# Mutating an antibody Fv against a bacterial KaiB domain-containing protein

The target is a KaiB domain-containing protein from bacteria: MSKKPRDKTATYDRALAKADAQVYVLRLCISGMTPRSRAALVNLKKICETYLKGQYQLEVIDLYQQPGLAAKHQILATPTLLKTVPPPLRRLIGDLSDTTGSLRRLGVSVETKAT

The starting Fv, numbered sequentially along each chain, is: VH: EVQLVQSGPELKKPGASVKVSCKASGYNIMFNQVNWVRQAPGQGLEWMGWILGIFDSTTYADDFKGRFVFSLDTSVSTAYLQISSLKAEDTAVYYCERHIPPDNWGQGTLVTVSS VL: DIQVTQSPSSLSASVGDRVTITCITSTDVRTALNWYQQKPGKVPKLLISGASTLEPGVPSRFSGSGSGTDFTLTISSLQPEDVATYYCLQNTNRLFTFGQGTKVEIK

The predicted pose of the binder on its target:
Amino acid sequence: MSKKPRDKTATYDRALAKADAQVYVLRLCISGMTPRSRAALVNLKKICETYLKGQYQLEVIDLYQQPGLAAKHQILATPTLLKTVPPPLRRLIGDLSDTTGSLRRLGVSVETKAT
Amino acid sequence: EVQLVQSGPELKKPGASVKVSCKASGYNIMFNQVNWVRQAPGQGLEWMGWILGIFDSTTYADDFKGRFVFSLDTSVSTAYLQISSLKAEDTAVYYCERHIPPDNWGQGTLVTVSS
Amino acid sequence: DIQVTQSPSSLSASVGDRVTITCITSTDVRTALNWYQQKPGKVPKLLISGASTLEPGVPSRFSGSGSGTDFTLTISSLQPEDVATYYCLQNTNRLFTFGQGTKVEIK
């Protein structure tokens, strides 16, 4: 049995828990820390912490360390973001700089009213 | 190929501190969520929290806020659990775990706290 | 916090029996529920992820079902090597919760 805090973040957290419990399982495939891969990581952090906070599980795969995973995941270019959960599988090639497009391709609904 | 190897058993007195290590091989430890799980003798599994180095993100379950601190040292590919002000009820096996399937568990570290 | 109630706490069954273990969550977790097996003296092992996805190398007699709040792990024909404690884990949000475990024994 949990005790709910009384502040503005408690109201926001309550709305998130009520509206969406969907977890996103994400894998970002890179080939070393190139400028484009660093940009993908920055953009992915923004996506995850702004739009998927509390709703993601992430690993980063460096194909120089785990080269067999390129074939396993059918990775043709890096960086590439894989979403395996929820179905269907999505592959987003590139640095994720188009935030709105990336969210749409991931199937993430953004219905937050901006002021 | 992925391995998590933990430090050996510890015998401590109440009030002392302990630092359990979890060395990762086969991948960059900052790239994957590291969970910590406790199992007291004869008891069930208890999730303590996780750390994700690439996003500088740490989460603790409520019962583990305070005396329990997760950290990473990426130069030696190692995650740490530090427990301060040890109590007898901290006696348990502590596991590190790489969560995204396929999962990987460290072998566990027995920490015994007795007078 | 999401509460997870696992039942039964223990059971004893014969080789070949169908065994069913349930987990109920306090809120809708969609399919974010894993099942783990822990044999005596061993580290836990993931059997089922995402409520129903059988992990590689896990015998096909294991299956998972359910979504939302009610989840089931089924062993279609219990074998001697299945003696273990089984745990569910809800892994939504940033906070995870294990069930208290189900100890399975052979009669």

Every structure and effect reported here comes from a computer model's assessment of the interface, not from measurement.

## Heavy-chain F55Y and I100D

Combining heavy-chain F55Y and I100D is predicted to be strongly deleterious. In the parent, here the starting design, Phe55 of CDR-H2 lies against target Leu44, Lys45, Cys48, Tyr56 and Leu58, while Ile100 of CDR-H3 covers the target strand from Gln57 to Glu59. The variant cannot be placed reliably, so its contacts are unknown. A hydroxyl in a largely apolar patch could be costly, as could a carboxylate beside target Glu59.

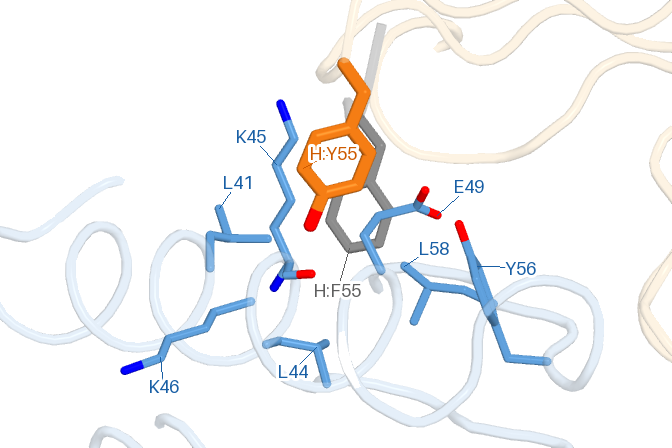
Heavy-chain F55Y overlaid on the parent's pose near target Leu44, Lys45 and Tyr56, with the old side chain gray, the new one orange and target residues blue. Only one of the repeated predictions is pictured each time, with dashes for its possible hydrogen bonds; some don't hold up in repeat predictions, and the text doesn't count them.

## Heavy-chain N28T and N32S

Two CDR-H1 mutations, heavy-chain N28T and N32S, are predicted to be beneficial. Thr28 keeps the backbone hydrogen bond to target Gln65 and adds another hydrogen bond to that residue. Ser32 gives up the asparagine's packing against target Glu59 but still hydrogen-bonds to it. Heavy-chain Phe31 and Ile100 also reach target Met33 and Val25, respectively, so the compact hydroxyl side chains may let the loops settle more closely. This variant becomes the parent.

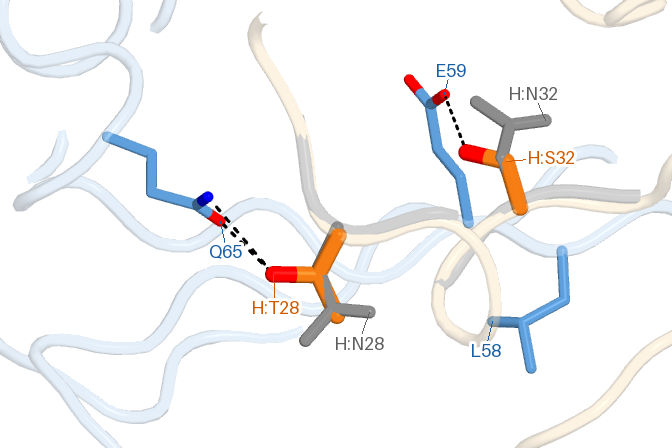
Heavy-chain N28T and N32S with target Leu58, Glu59 and Gln65.

## Heavy-chain S32G and I100T

The prediction for heavy-chain S32G with I100T is deleterious. Glycine has no hydroxyl to offer target Glu59 and only grazes Leu58. Where Ile100 spans target Val25, Gln57, Leu58 and Glu59, the smaller, more polar threonine retains just Glu59. Either loss could account for the result, and neither mutation is kept.

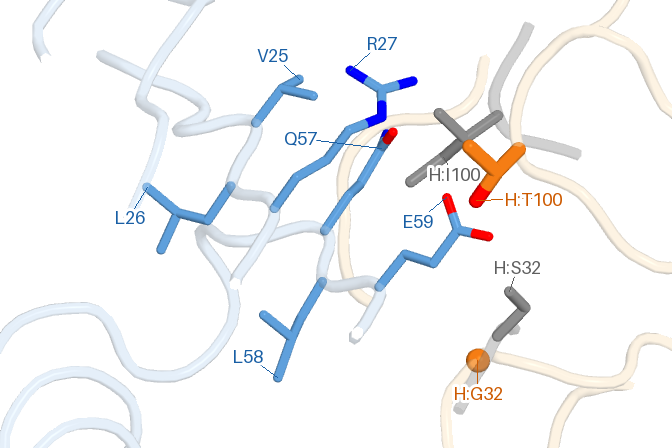
Heavy-chain S32G and I100T near target Val25, Gln57, Leu58 and Glu59.

## Heavy-chain L52F and D103E

Heavy-chain L52F together with D103E is predicted to be beneficial. Phe52 in CDR-H2 rests on target Leu58, as the leucine does, and position 103 in CDR-H3 has no stable target contact with either acid. Heavy-chain Phe55 actually loses its contact with target Leu44. An aromatic ring may cover Leu58 better, but the contacts do not clearly explain the gain. Both mutations pass into the parent.

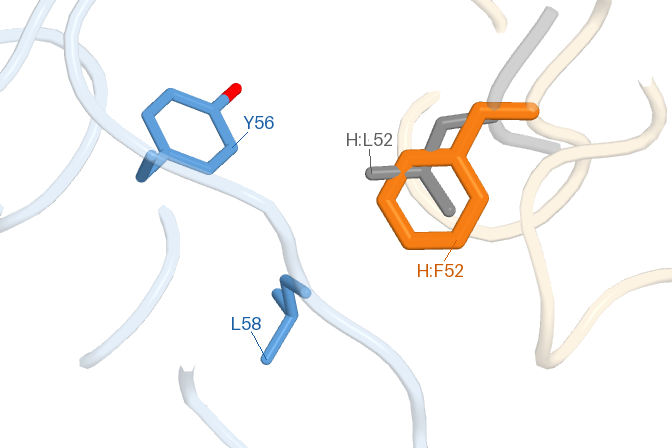
Heavy-chain L52F beside target Tyr56 and Leu58.

## Heavy-chain G26Y and light-chain T92S

Pairing heavy-chain G26Y with light-chain T92S is predicted to be deleterious. Despite its size, the tyrosine only skims target Gln65 and Gln66, like the glycine before it. In CDR-L3, Thr92 sits against target Val23, whereas serine, lacking the methyl group, makes only glancing contacts. The hydrogen bond from heavy-chain Ser32 to target Glu59 also disappears. The variant seems to give up useful contacts for little return, and the parent stands.

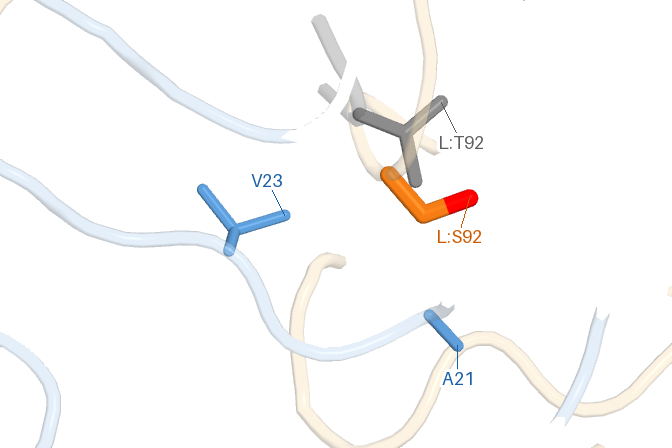
Light-chain T92S with target Ala21 and Val23.

## Heavy-chain F52L and light-chain F96L

A strongly deleterious effect is predicted for the heavy-chain reversion F52L with light-chain F96L. Leu52 still meets target Leu58, and heavy-chain Phe55 regains target Leu44, but light-chain position 96 loses its faint contact with target Gln57. Heavy-chain Ser32 no longer bonds to target Glu59, and light-chain Arg30 stops packing against target Ala21. Leucine at 52 is tolerated in earlier parents, which hints that Phe96 supports the binding loops, although no variant tests it alone. Both phenylalanines stay.

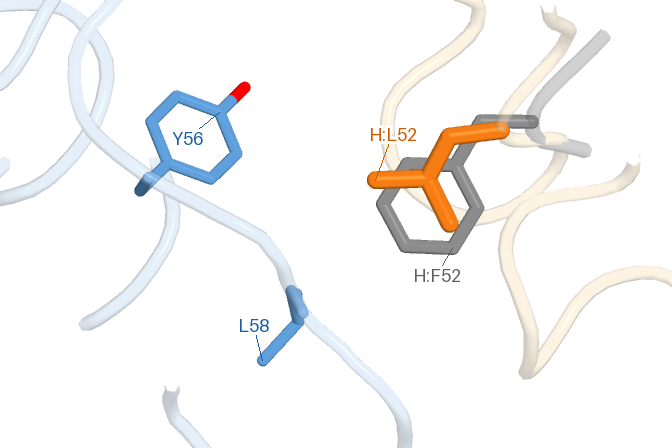
Heavy-chain F52L beside target Tyr56 and Leu58.

## Heavy-chain M30A and H99G

Heavy-chain M30A and H99G are jointly predicted to be beneficial. Neither methionine nor alanine at 30 engages the target consistently, and position 99 merely exchanges a marginal contact with target Gln57 for one with Glu59. The backbone hydrogen bond to target Arg27, however, moves from heavy-chain Pro101 to Ile100, suggesting that glycine lets CDR-H3 adopt a better-fitting conformation. Light-chain Arg30 loses its packing against target Ala21 and Gln22. The pair is carried forward as the new parent.

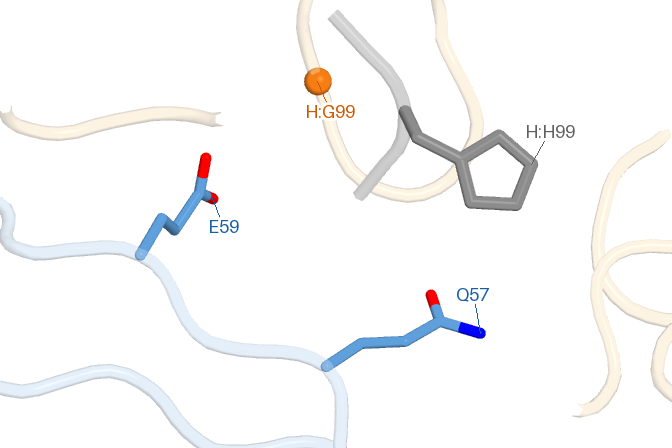
Heavy-chain H99G near target Gln57 and Glu59.

## Heavy-chain G26V and light-chain R94K

The variant carrying heavy-chain G26V and light-chain R94K is predicted to be deleterious. Val26 hardly reaches target Gln65, and Lys94 lies on target Gly54 just as the arginine does. Heavy-chain Tyr27 and light-chain Arg30 pick up target Gln66 and Gln22, respectively, but heavy-chain Ser32 loses its bond to target Glu59. The same loss accompanies G26Y, so glycine at 26 may help set the shape of CDR-H1. The parent is retained.

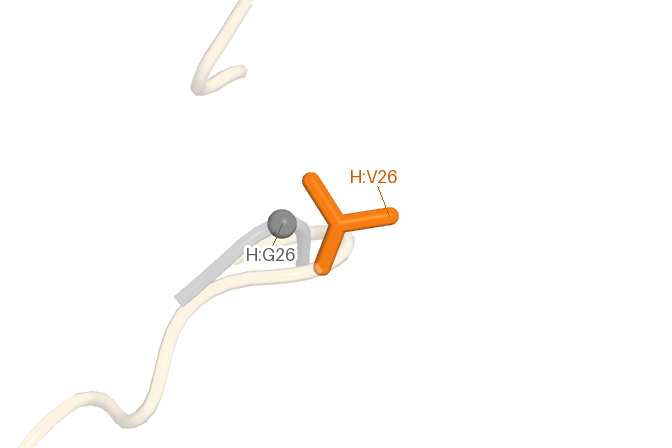
Heavy-chain G26V, with no target residue near enough to be drawn.

## Heavy-chain F55G and light-chain R30Y

Heavy-chain F55G with light-chain R30Y comes out as deleterious in the prediction. Removing the Phe55 ring gives up its packing against target Lys45, Tyr56 and Leu58. In CDR-L1, Arg30 hydrogen-bonds to the target backbone at Asp20 and Ala21, whereas the tyrosine lies against target Pro87. The Fv shifts and finds some new contacts, but heavy-chain Phe31 loses target Met33, heavy-chain Ile100 loses target Leu58, and light-chain Asn91 loses its backbone hydrogen bond to target Gln57. The variant is dropped.

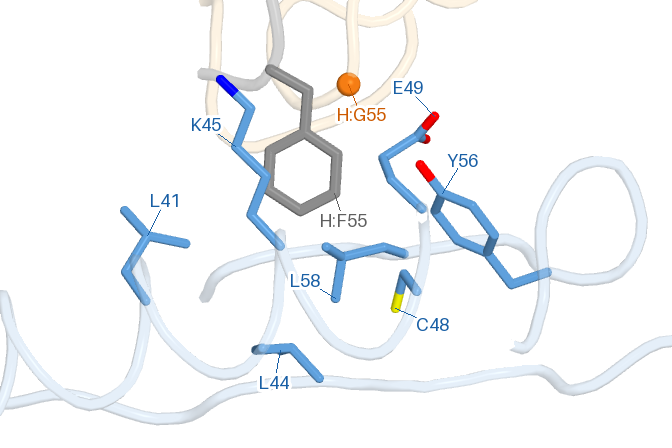
Heavy-chain F55G among target residues including Lys45, Tyr56 and Leu58.

## Heavy-chain F31L and light-chain N93V

Introducing heavy-chain F31L and light-chain N93V is predicted to be deleterious. Phe31 fits against a hydrophobic cluster of target Ile30, Met33 and Val60, and its backbone hydrogen-bonds to that of Val60. Leucine keeps only the Val60 interactions. In a shifted pose, Val93 replaces the asparagine's weak contacts with packing against target Leu16, Val23 and Gln55, and light-chain Arg94 reaches target Tyr12. These additions apparently cannot make up for the lost ring, and the parent is unchanged.

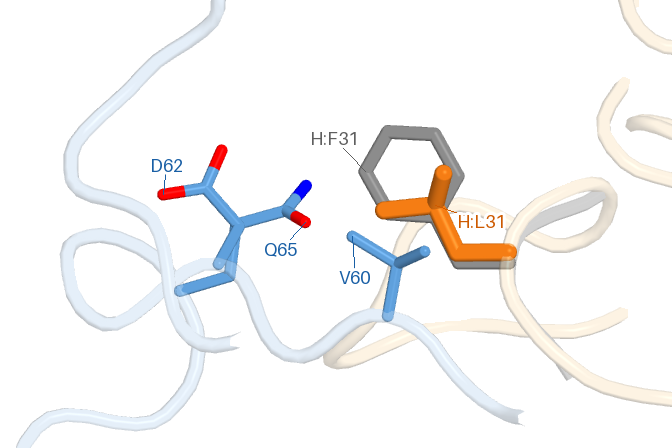
Heavy-chain F31L near target Val60, Asp62 and Gln65, with the parent overlaid on the variant's pose.

## Heavy-chain F55L and light-chain N91G

Heavy-chain F55L plus light-chain N91G is predicted to be neutral. Of the phenylalanine's partners, Leu55 holds only target Tyr56, but neighbouring heavy-chain Ile54 takes up target Lys45 through packing and a backbone hydrogen bond, which may compensate. The bond from light-chain position 91 to target Gln57 uses the backbone and survives removal of the side chain. With no predicted advantage, the variant is not adopted.

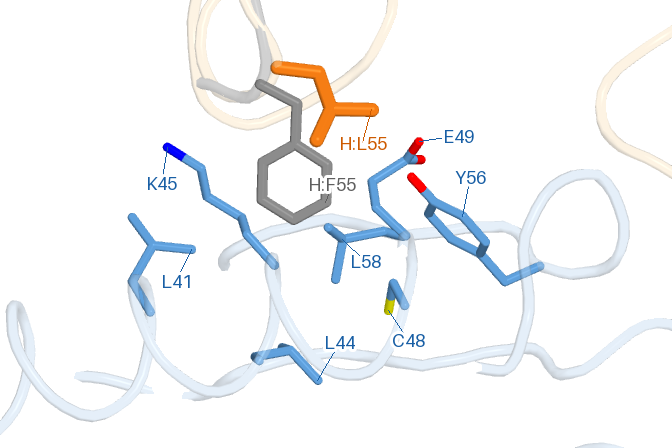
Heavy-chain F55L with target Leu41, Lys45, Tyr56 and Leu58.

## Light-chain D28Q and R30Q

A neutral outcome is predicted for light-chain D28Q and R30Q. Position 28 has no persistent target contact before or after. Gln30 loses the arginine's hydrogen bond to the backbone of target Asp20, keeps the one to Ala21 and settles against Gln22. An uncharged donor thus seems adequate for this target loop. The parent stays as it is.

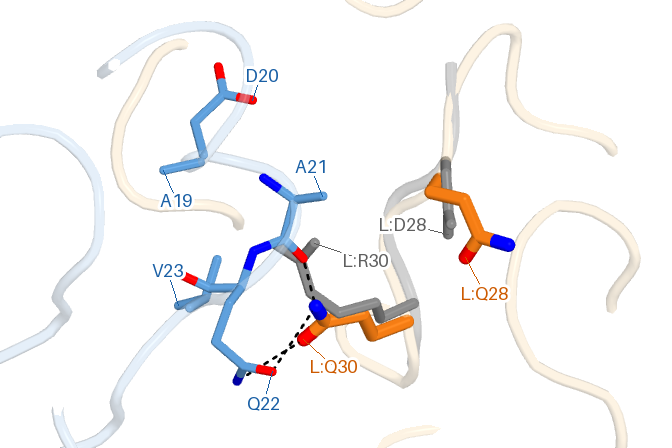
Light-chain D28Q and R30Q alongside target Ala19 through Val23.

## Heavy-chain Y27V and F31M

Heavy-chain Y27V combined with F31M is predicted to be deleterious. Val27 makes firmer contact with target Gln66 than the tyrosine does, and heavy-chain Ile54 gains target Val60. Met31, like leucine, keeps the packing and backbone bond with Val60 while losing target Ile30 and Met33, so a flexible apolar chain appears to be a poor substitute for the ring. Heavy-chain Ser32 also loses its bond to target Glu59. Neither mutation is taken forward.

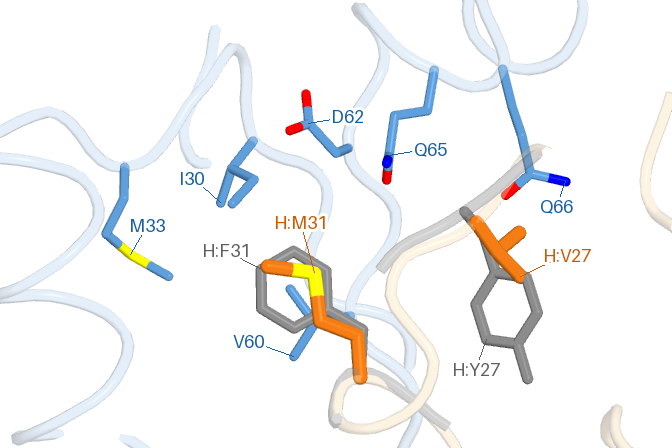
Heavy-chain Y27V and F31M with target Ile30, Met33, Val60 and Gln66.

## Heavy-chain T28I and S32F

For heavy-chain T28I and S32F, the predicted effect is strongly deleterious. Ile28 and Phe32 still touch target Gln65 and Glu59, respectively, but packing replaces the hydrogen bonds. The salt bridge from heavy-chain Arg98 to Glu59 breaks as well, although heavy-chain Ile100 gains a backbone hydrogen bond to that glutamate. Crowding a carboxylate with an apolar ring while removing its counter-charge is probably expensive. The parent keeps its threonine and serine.

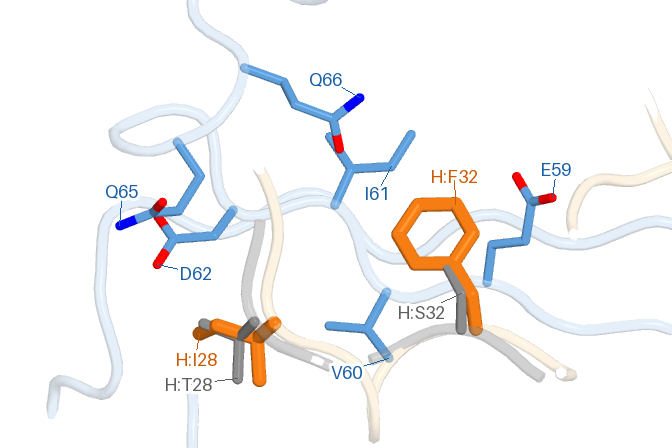
Heavy-chain T28I and S32F near target Glu59, Val60 and Gln65.

## Heavy-chain F31L and F55R

Together, heavy-chain F31L and F55R are predicted to be strongly deleterious. The parent's rings cover separate target patches, Phe31 around Val60 and Phe55 around Tyr56. No dependable pose emerges for the variant, so the new contacts cannot be read. Plausibly both anchors weaken at once, with the arginine also bringing positive charge close to target Lys45. This variant is set aside.

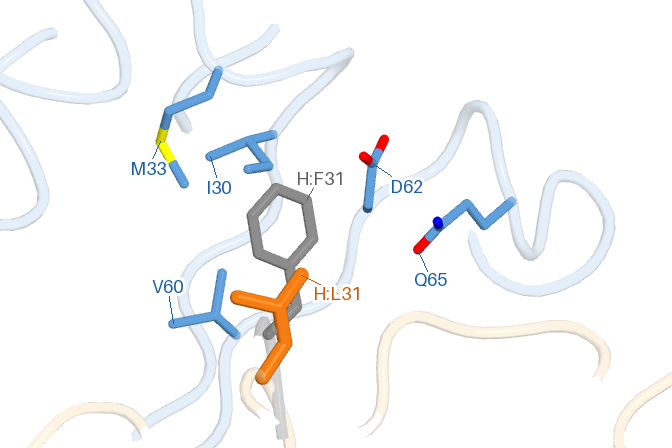
Heavy-chain F31L with target Ile30, Met33 and Val60.

## Heavy-chain G26H and F31I

Heavy-chain G26H with F31I is predicted to be strongly deleterious. His26 only brushes target Gln65. Ile31 still touches target Val60 but loses the backbone hydrogen bond to it, along with the contacts to target Ile30 and Met33. The pose moves, and heavy-chain Ser32 no longer bonds to target Glu59. A β-branched residue at 31, the loss of glycine at 26, or both may distort CDR-H1. The parent remains in place.

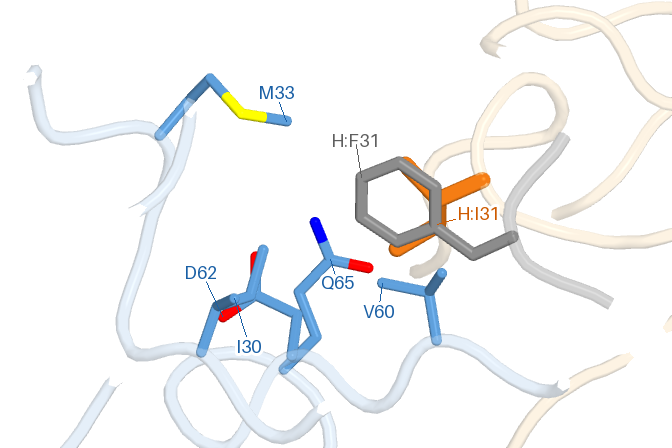
Heavy-chain F31I with target Ile30, Met33 and Val60.

## The resulting Fv and what the target favors

The best design carries heavy-chain N28T, M30A, N32S, L52F, H99G and D103E, with the light chain unchanged. Its interface is modelled with confidence and is predicted to be far better than that of the starting design.

Its sequence is: VH: EVQLVQSGPELKKPGASVKVSCKASGYTIAFSQVNWVRQAPGQGLEWMGWIFGIFDSTTYADDFKGRFVFSLDTSVSTAYLQISSLKAEDTAVYYCERGIPPENWGQGTLVTVSS VL: DIQVTQSPSSLSASVGDRVTITCITSTDVRTALNWYQQKPGKVPKLLISGASTLEPGVPSRFSGSGSGTDFTLTISSLQPEDVATYYCLQNTNRLFTFGQGTKVEIK

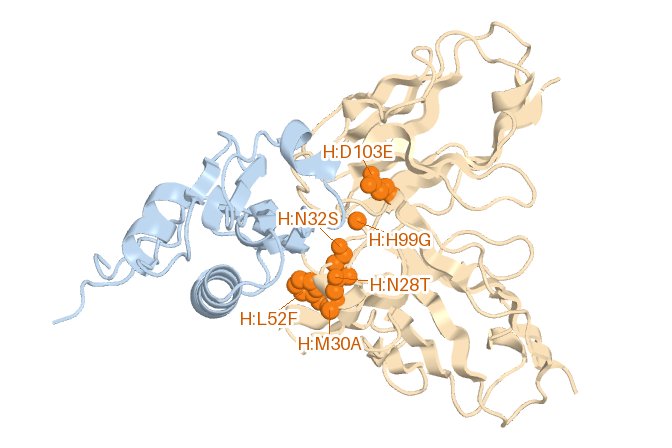
The whole final complex, with the target pale blue, the Fv pale orange and side chains that differ from the start as orange spheres.

The predictions favor a binder centred on the target strand from Tyr56 to Val60, with hydrophobic side chains around it. Heavy-chain position 31 does best as phenylalanine, the only residue tried there that is seen to reach target Ile30 and Met33 as well as Val60. Heavy-chain Phe52 and Ile54 cover target Leu58 and Leu41, respectively, and heavy-chain Ile100 lies across the strand. Heavy-chain position 55 appears to need apolar bulk, with phenylalanine or, in one pairing, leucine serving well.

The target's polar groups favor polar partners. Target Glu59 is best served by the charge of heavy-chain Arg98 and the small hydroxyl of heavy-chain Ser32, and target Gln65 by heavy-chain Thr28. Glycine at heavy-chain 26 and 99 accompanies the better predictions, possibly through loop shape. The light chain looks more permissive at 30, where glutamine can donate a hydrogen bond, and at 91, where the backbone makes the contact.

Because the mutations come in pairs, these single-position preferences remain inferences. On that footing, the predictions argue against replacing the ring at heavy-chain 31, putting glycine or polar groups at heavy-chain 55, making heavy-chain 100 polar, adding a side chain at heavy-chain 26, or trading the hydrogen bonds to target Glu59 and Gln65 for hydrophobic bulk.